Side chains at the interface of a CopZ nanobody

The target is the copper chaperone CopZ from Hydrotalea.

Target sequence: MLTSFDTRVQNIKCSGCVNTIEKNIGAMPGVQHVSVSQATGMVSITGVGLNPKELKEKLAALGYPPEEENNLFKKLKTSIQCAFKQ

Starting nanobody, numbered sequentially along the chain: EVQLLESGGGEVQPGGSLRLSCAASGFTFSSYNMHWYRQAPGKQREWVSTIFSDGSTTYASSVKGRFTISRDNAKNTLYLQMSSLRAEDTAVYYCAKRDSPEGLLLVDLYWGQGTLVTVKP

This is the structural model for those sequences.
């Protein structure tokens, strides 16, 4: 049974940010696909046996917290990470 | 009542094109991200493409460059333009949405009834 975790995240500023989210979230157990809108920060994660707490924590650890959990420090961290990504 | 009604499927030769439609009703279509999935006989449903409420699009690697997802919010209709069709594209195609708007909770997908696309060898 497929379920979806759809949220808006902060701090997406470039295509490298999109690739980081897709690669890291897509590797998590049970994730079938990850779709990211660079324009608005929308993220749609679909899969089987997903854990929303783990998904939220992973997004935040990558520097892209859901809007409800975003804070200034993580927002600044994401901007630096995106700029340094090769 | 929420409804998603797919149409436009049919038989086509390899290399051919089809346009699928999904007529939506019973919800604020423009506020939802919309998806196409497909299911070949004996296989699990697989994600094909997503169009976000802002109009941005993403595609499975197997269809990228051949399929184009679009939406017409004035007509509450989702589209999938398929070209360069191959035998492996044979499947029932479903449009789908979350059973509720965007949110941090896991929610089941709501599905249409599907439309069959057959690519004849």
């Amino acid at each position: 049974m497929l379920t979806s975790f759809d949220t808006r995240v902060q701090n997406i500023k470039c295509s490298g940010c999109v690739n980081t989210i897709e690669k890291n979230i897509g590797a998590m157990p049970g994730v079938q696909h990850v779709s990211v809108s660079q324009a608005t920060g929308m993220v749609s994660i679909t899969g089987v046996g997903l854990n929303p707490k783990e998904l939220k924590e992973k997004l935040a650890a990558l520097g892209y917290p859901p809007e409800e959990e975003n804070n200034l420090f993580k927002k600044l961290k994401t901007s630096i990470q995106c700029a340094f990504k090769q | 009542e929420v409804q998603l009604l797919e149409s436009g499927g049919g038989e086509v030769q390899p290399g051919g094109s089809l346009r699928l439609s999904c007529a939506a009703s019973g919800f604020t279509f423009s506020s939802y991200n919309m998806h196409w999935y497909r299911q070949a006989p004996g296989k699990q449903r697989e994600w094909v493409s997503t169009i976000f409420s802002d109009g941005s699009t993403t595609y499975a690697s197997s269809v990228k460059g051949r399929f184009t997802i679009s939406r017409d919010n004035a007509k509450n209709t989702l589209y999938l333009q398929m070209s360069s069709l191959r035998a492996e594209d044979t499947a029932v195609y479903y449009c789908a949405k979350r059973d509720s708007p965007e949110g941090l909770l896991l929610v089941d997908l709501y599905w249409g009834q599907g439309t069959l696309v057959t690519v004849k060898p």

All structures and binding effects here are computed predictions, not measurements.

The first step puts leucine in place of the nanobody's His35, a CDR1 residue that just grazes target Ser44. What does this do to the strength of the complex? Nothing notable is predicted, and the starting design stays. Leu35 makes no lasting contact with CopZ, which suggests that this position contributes little.

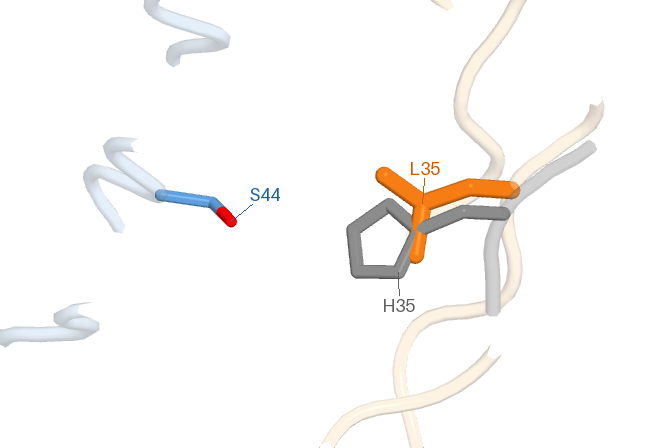
Leucine in place of His35 near target Ser44, with the old side chain gray, the new one orange and the target blue. Dashes in these pictures mark polar contacts in a single prediction; the text counts only contacts that most of the models share.

Next come asparagine in place of Phe52 in CDR2 and, in CDR3, glycine in place of Glu102 and glutamate in place of Leu106. Phe52 covers target Ser35, Val36, Ser37 and Met42, Glu102 meets that same methionine, and Leu106 sits against target Thr3, Phe5, Leu50 and Pro52. What is the net effect on binding? A large predicted loss, and the swaps are dropped. No reliable bound arrangement emerges. Losing an aromatic ring and bringing a charge to a greasy patch could both be costly.

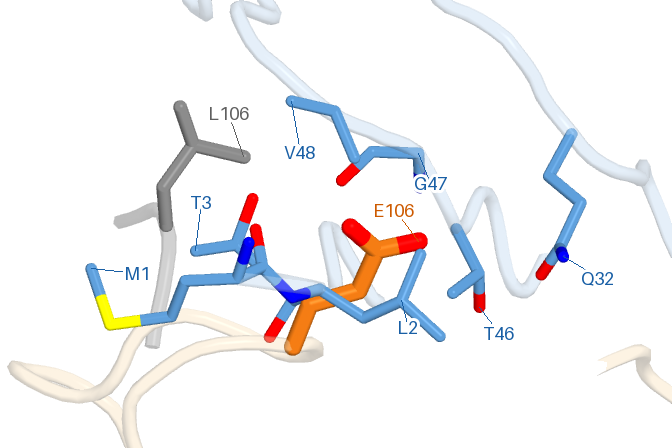
Glutamate in place of Leu106, overlaid on the earlier pose, with target Met1, Leu2, Thr3 and Thr46.

Now valine goes in place of Leu106 alone, at the patch around target Phe5. True or false: this variant binds less tightly than the starting design. False; it is predicted to bind far more tightly and becomes the best design so far. Val106 touches the same target residues, while target Asp6 gains a salt bridge with the binder's Arg98 and a backbone hydrogen bond with its Leu104. The shorter side chain may let CDR3 settle better against the target strand.

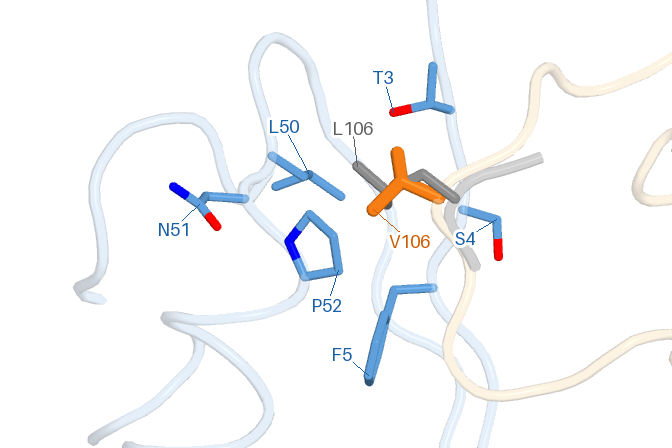
Valine in place of Leu106, with target Thr3, Phe5, Leu50 and Pro52.

The next step puts threonine in place of Arg98, tyrosine in place of Leu105 and leucine in place of Val106. Arg98 bonds to target Asp6 and the backbone of Ser4, Leu105 skims that strand, and Val106 fills the greasy patch. Is binding tightened or loosened? Greatly loosened, by the look of the prediction, so none is kept. Thr98 hydrogen-bonds to target Asp6 without a salt bridge, Tyr105 makes little contact, and Leu106 misses target Thr3. Undoing the valine probably explains at least part of the loss.

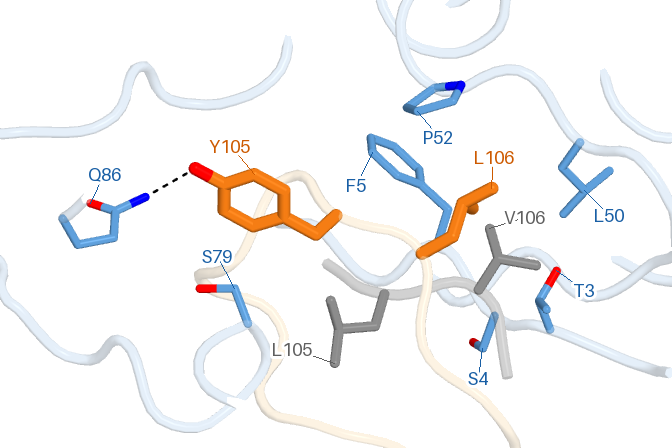
Leucine in place of Val106 and tyrosine in place of Leu105, with target Ser4, Phe5, Leu50 and Pro52.

Consider proline in place of Asn33, which hydrogen-bonds to target Asp6. Is the variant likely to gain or lose affinity? It is expected to lose a great deal and is set aside. Pro33 only brushes target Asp6 and Met42, and the binder's Leu104 loses its backbone bond to that aspartate. Proline's rigid ring and missing backbone NH may disturb the shape of CDR1.

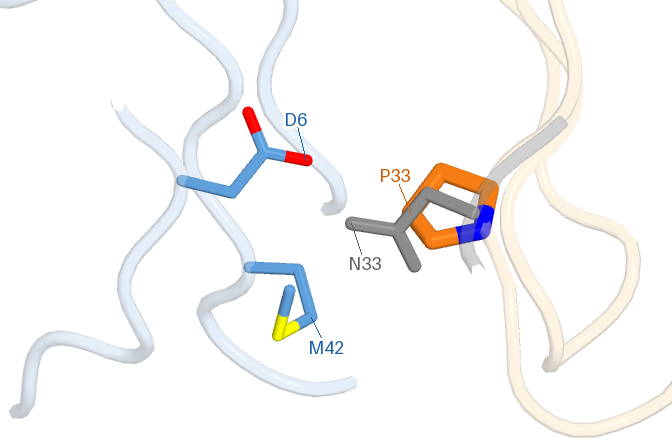
Proline in place of Asn33, with target Asp6 and Met42.

Proline then goes in place of Arg98, with leucine in place of Gly103. The arginine holds target Ser4 and Asp6, while the glycine hardly reaches Asp6. What does the pair do to the complex? It strengthens it in the model, giving a new best design so far. Pro98 gives up the arginine's bonds, but Leu103 rests on target Asp6 and Thr7. Added packing or a stiffer loop could be responsible, and neither swap can be credited alone.

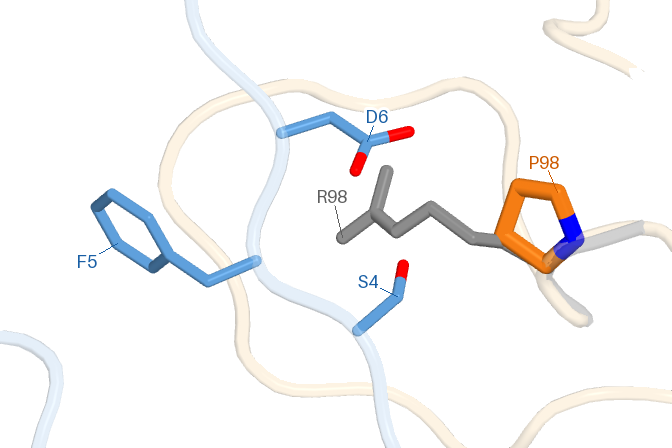
Proline in place of Arg98, with target Ser4, Phe5 and Asp6.

The following step has glutamine in place of His35 and valine in place of Leu104. His35 lies at the edge of target Ser44, whereas Leu104 reaches target Phe5, Lys56, Pro66 and Glu68. What is the net effect? A predicted loss of binding, so both are dropped. Gln35 stays marginal. Val104 keeps the backbone bond to target Asp6 but packs only against Phe5, suggesting that valine is too short here.

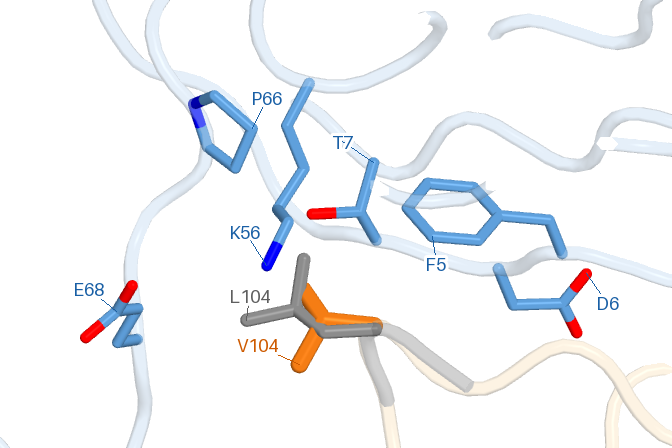
Valine in place of Leu104, with target Phe5, Asp6, Lys56, Pro66 and Glu68.

Next is isoleucine in place of Phe52, whose ring now spans target Ser35, Ser37, Met42, Val43 and Ser44. True or false: this binds less tightly than the best design so far. True, as modelled, and phenylalanine stays. Ile52 retains only target Met42. A branched side chain seems to cover these strands less well than a flat ring.

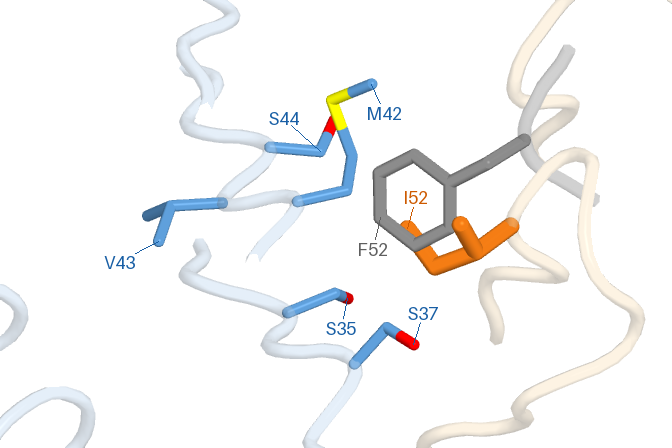
Isoleucine in place of Phe52, with target Ser35, Ser37, Met42, Val43 and Ser44.

Another step puts valine in place of Pro98 and alanine in place of Val107. Pro98 lightly touches target Ser4 and Asp6, and Val107 pairs its backbone with that serine. Is binding tightened or loosened? Much loosened in the prediction, and the pair is discarded. Val98 is just as peripheral and Ala107 keeps the backbone bond, so the contacts don't explain the loss.

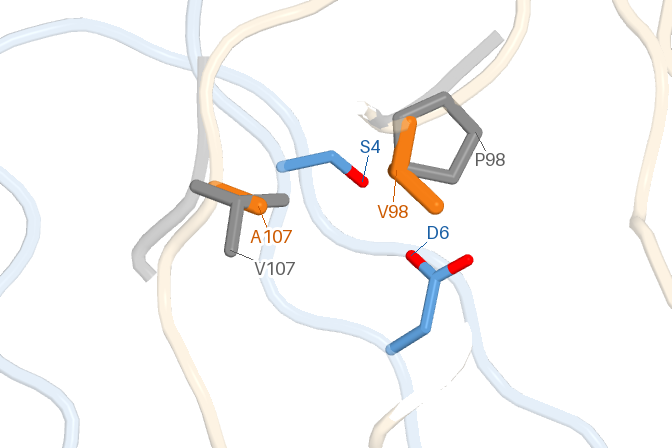
Alanine in place of Val107 and valine in place of Pro98, with target Ser4 and Asp6.

Tyrosine in place of Phe52 adds a hydroxyl to the ring lying over target Ser35 and Met42. Is affinity likely to rise or fall? It is predicted to fall sharply, so the swap is not kept. Tyr52 hydrogen-bonds to the side chain and backbone of target Ser35 and still meets Ser37, Met42 and Ser44. These contacts offer no clear explanation, though the new bonds may not repay the cost of stripping water from the hydroxyl.

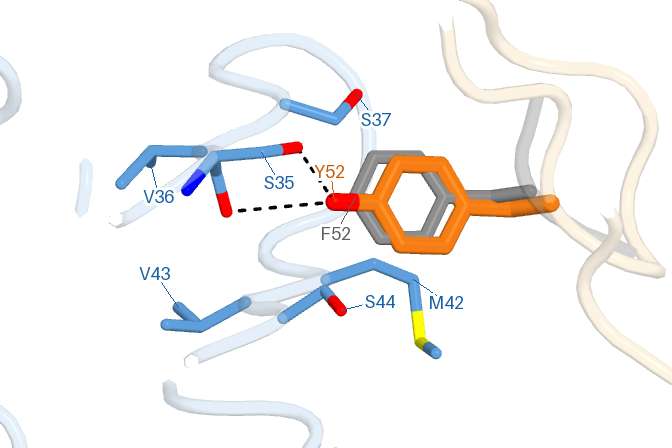
Tyrosine in place of Phe52, with target Ser35, Ser37, Met42 and Ser44.

Now take tyrosine in place of Asp54, glycine in place of Leu104 and glutamate in place of Asp108. Asp54 has a salt bridge to target Arg8 and a hydrogen bond to Thr40, Leu104 lies among target Phe5, Lys56, Pro66 and Glu68, and Asp108 grazes the target's N-terminus. What is the net effect? A computed loss of binding, and none is carried forward. Tyr54 merely brushes target Arg8, Gly104 offers only backbone bonds to target Asp6 and Lys56, and Glu108 leans on target Met1. The lost polar bonds and leucine packing plausibly outweigh the additions.

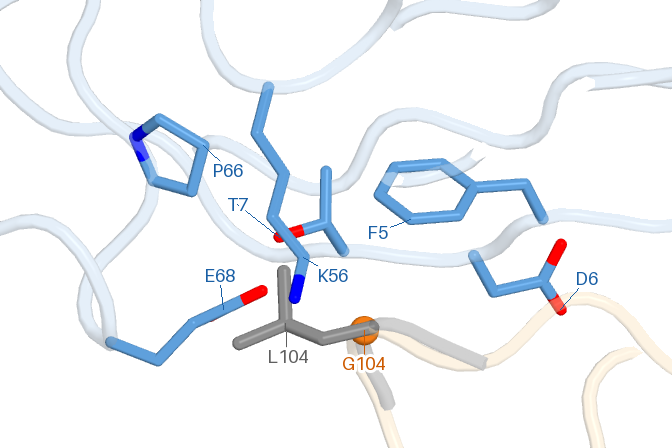
Glycine in place of Leu104, with target Phe5, Asp6, Lys56, Pro66 and Glu68.

Asparagine in place of Phe52 now comes alone, on the target strands bearing Ser35 and Met42. True or false: the variant binds less tightly. True, by prediction, and it is dropped. Like isoleucine, Asn52 holds only target Met42, again pointing to the value of the ring's broad face.

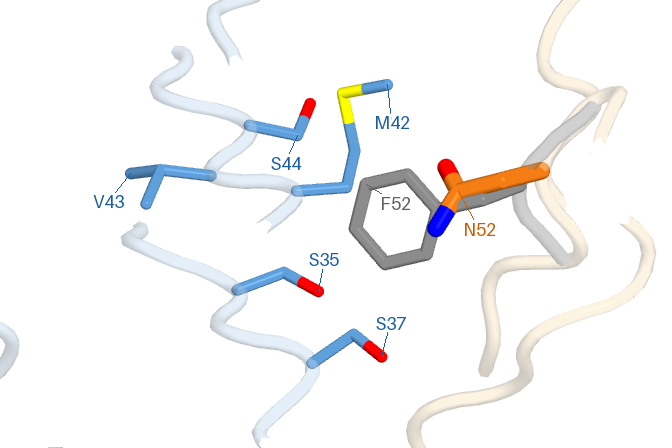
Asparagine in place of Phe52, with target Ser35, Ser37, Met42, Val43 and Ser44.

The next step combines isoleucine in place of Asn33, arginine in place of Pro98 and isoleucine in place of Leu105. Asn33 hydrogen-bonds to target Asp6, and the other two skim the same strand. Is binding tightened or loosened? Tightened, by the look of the model, and this becomes the best design so far. Arg98 recovers its salt bridge to target Asp6 and its bond to the Ser4 backbone, while both isoleucines make only glancing contact. The arginine may help, but no variant isolates it, and it was removed in an earlier favorable pair.

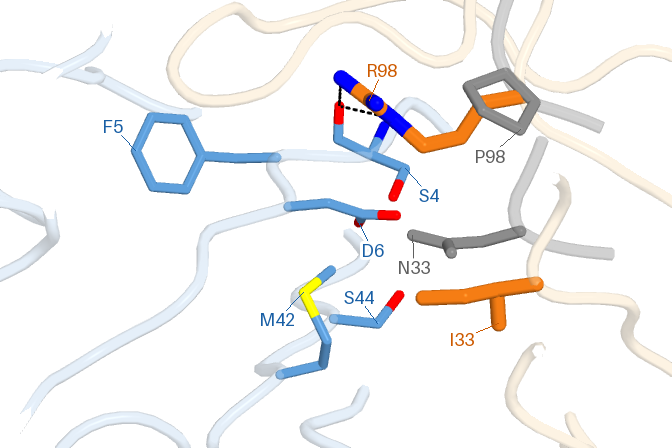
Arginine in place of Pro98 and isoleucine in place of Asn33, with target Ser4, Asp6, Met42 and Ser44.

Then come aspartate in place of Ile33, leucine in place of Arg98 and glutamine in place of Leu104. Ile33 sits near target Asp6, Arg98 pairs with its charge, and Leu104 now rests on target Lys56 and Glu69. Is the variant likely to gain or lose affinity? It is expected to lose heavily and is set aside. Gln104 hydrogen-bonds to target Thr7, but Asp33 brings a negative charge beside target Asp6, which Leu98 cannot offset. Repulsion is a likely contributor.

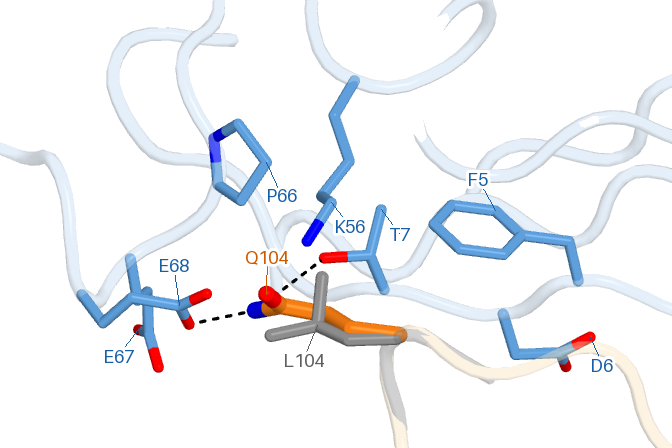
Glutamine in place of Leu104, with target Phe5, Asp6, Thr7 and Lys56.

Threonine goes in place of Val106 next, with serine in place of Leu109. Val106 occupies the patch around target Phe5, and Leu109 meets target Leu2 through both side chain and backbone. What does this do to the complex? It weakens it greatly in the prediction, so neither stays. The variant has no dependable binding geometry. Both swaps bring hydroxyls to hydrophobic surfaces, which probably suit them poorly.

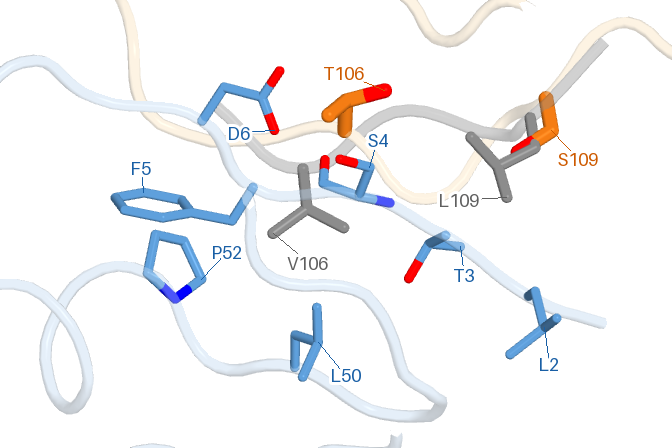
Threonine in place of Val106 and serine in place of Leu109, overlaid on the earlier pose, with target Leu2, Phe5, Leu50 and Pro52.

Another step puts glycine in place of Phe52, isoleucine in place of Leu104 and valine in place of Leu109. The old residues' target partners include Met42, Lys56 and Leu2, respectively. What is the net effect on binding? A large predicted loss, and the swaps are discarded. The model cannot place this binder with confidence. Removing the ring is a natural suspect, though either leucine swap could contribute.

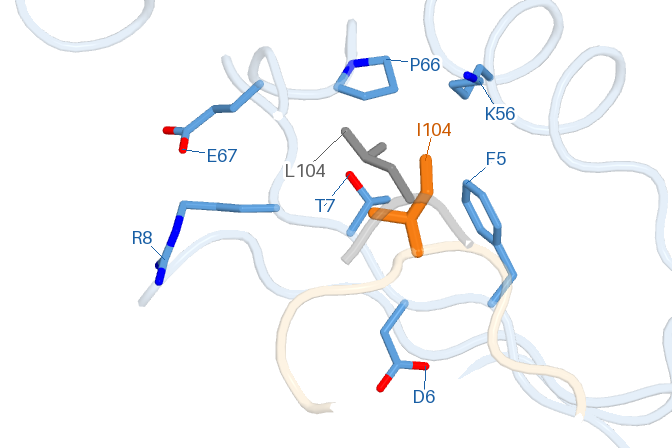
Isoleucine in place of Leu104, overlaid on the earlier pose, with target Phe5, Asp6, Lys56 and Pro66.

Now consider proline in place of Arg98, isoleucine in place of Val107 and phenylalanine in place of Asp108. Arg98 bonds to target Ser4 and Asp6, Val107 pairs with that serine's backbone, and Asp108 touches target Met1. True or false: this binds less tightly than the best design so far. True; it is predicted to bind far less tightly and is dropped. No trustworthy complex emerges to show why. Proline was tolerated here before, so the other swaps or its changed surroundings may be responsible.

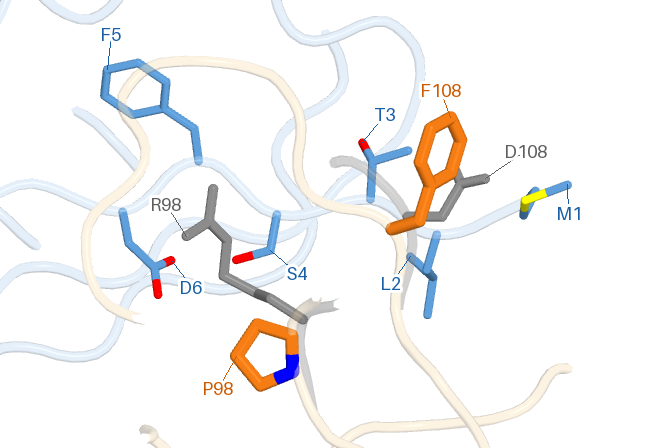
Phenylalanine in place of Asp108 and proline in place of Arg98, overlaid on the earlier pose, with target Met1 through Asp6.

The best design overall differs from the start by Ile33, Leu103, Ile105 and Val106. It is predicted to bind far better, with a confidently modelled interface.

Its sequence: EVQLLESGGGEVQPGGSLRLSCAASGFTFSSYIMHWYRQAPGKQREWVSTIFSDGSTTYASSVKGRFTISRDNAKNTLYLQMSSLRAEDTAVYYCAKRDSPELLIVVDLYWGQGTLVTVKP

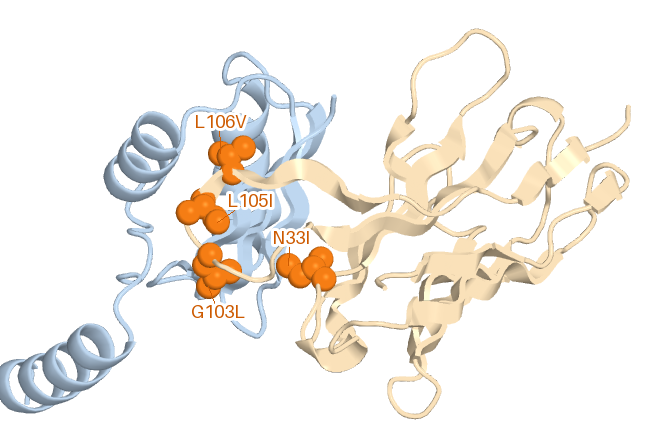
The whole final complex, with the target pale blue, the binder pale orange and the side chains that differ from the start as orange spheres.

What does CopZ want from a binder? The predictions favor a CDR3 that runs along the target's N-terminal stretch, with the backbones of binder residues 104, 107 and 109 bonded to target Asp6, Ser4 and Leu2. Their clearest preference is for compact, hydrophobic valine over leucine at binder position 106, against target Thr3, Phe5, Leu50 and Pro52. At binder position 52 they favor phenylalanine over isoleucine, asparagine and even tyrosine.

The evidence from combined swaps is less direct. It favors leucines at binder positions 103, 104 and 109 for packing, valine at 107, and aspartate at 54 for hydrogen bonds to target Ser37 and Thr40. Arginine at binder position 98 complements target Asp6, though it appears not to be essential. The predictions argue against proline at binder position 33 and, more tentatively, against a negative charge there, short side chains at 104 and polar ones at 106 or 109.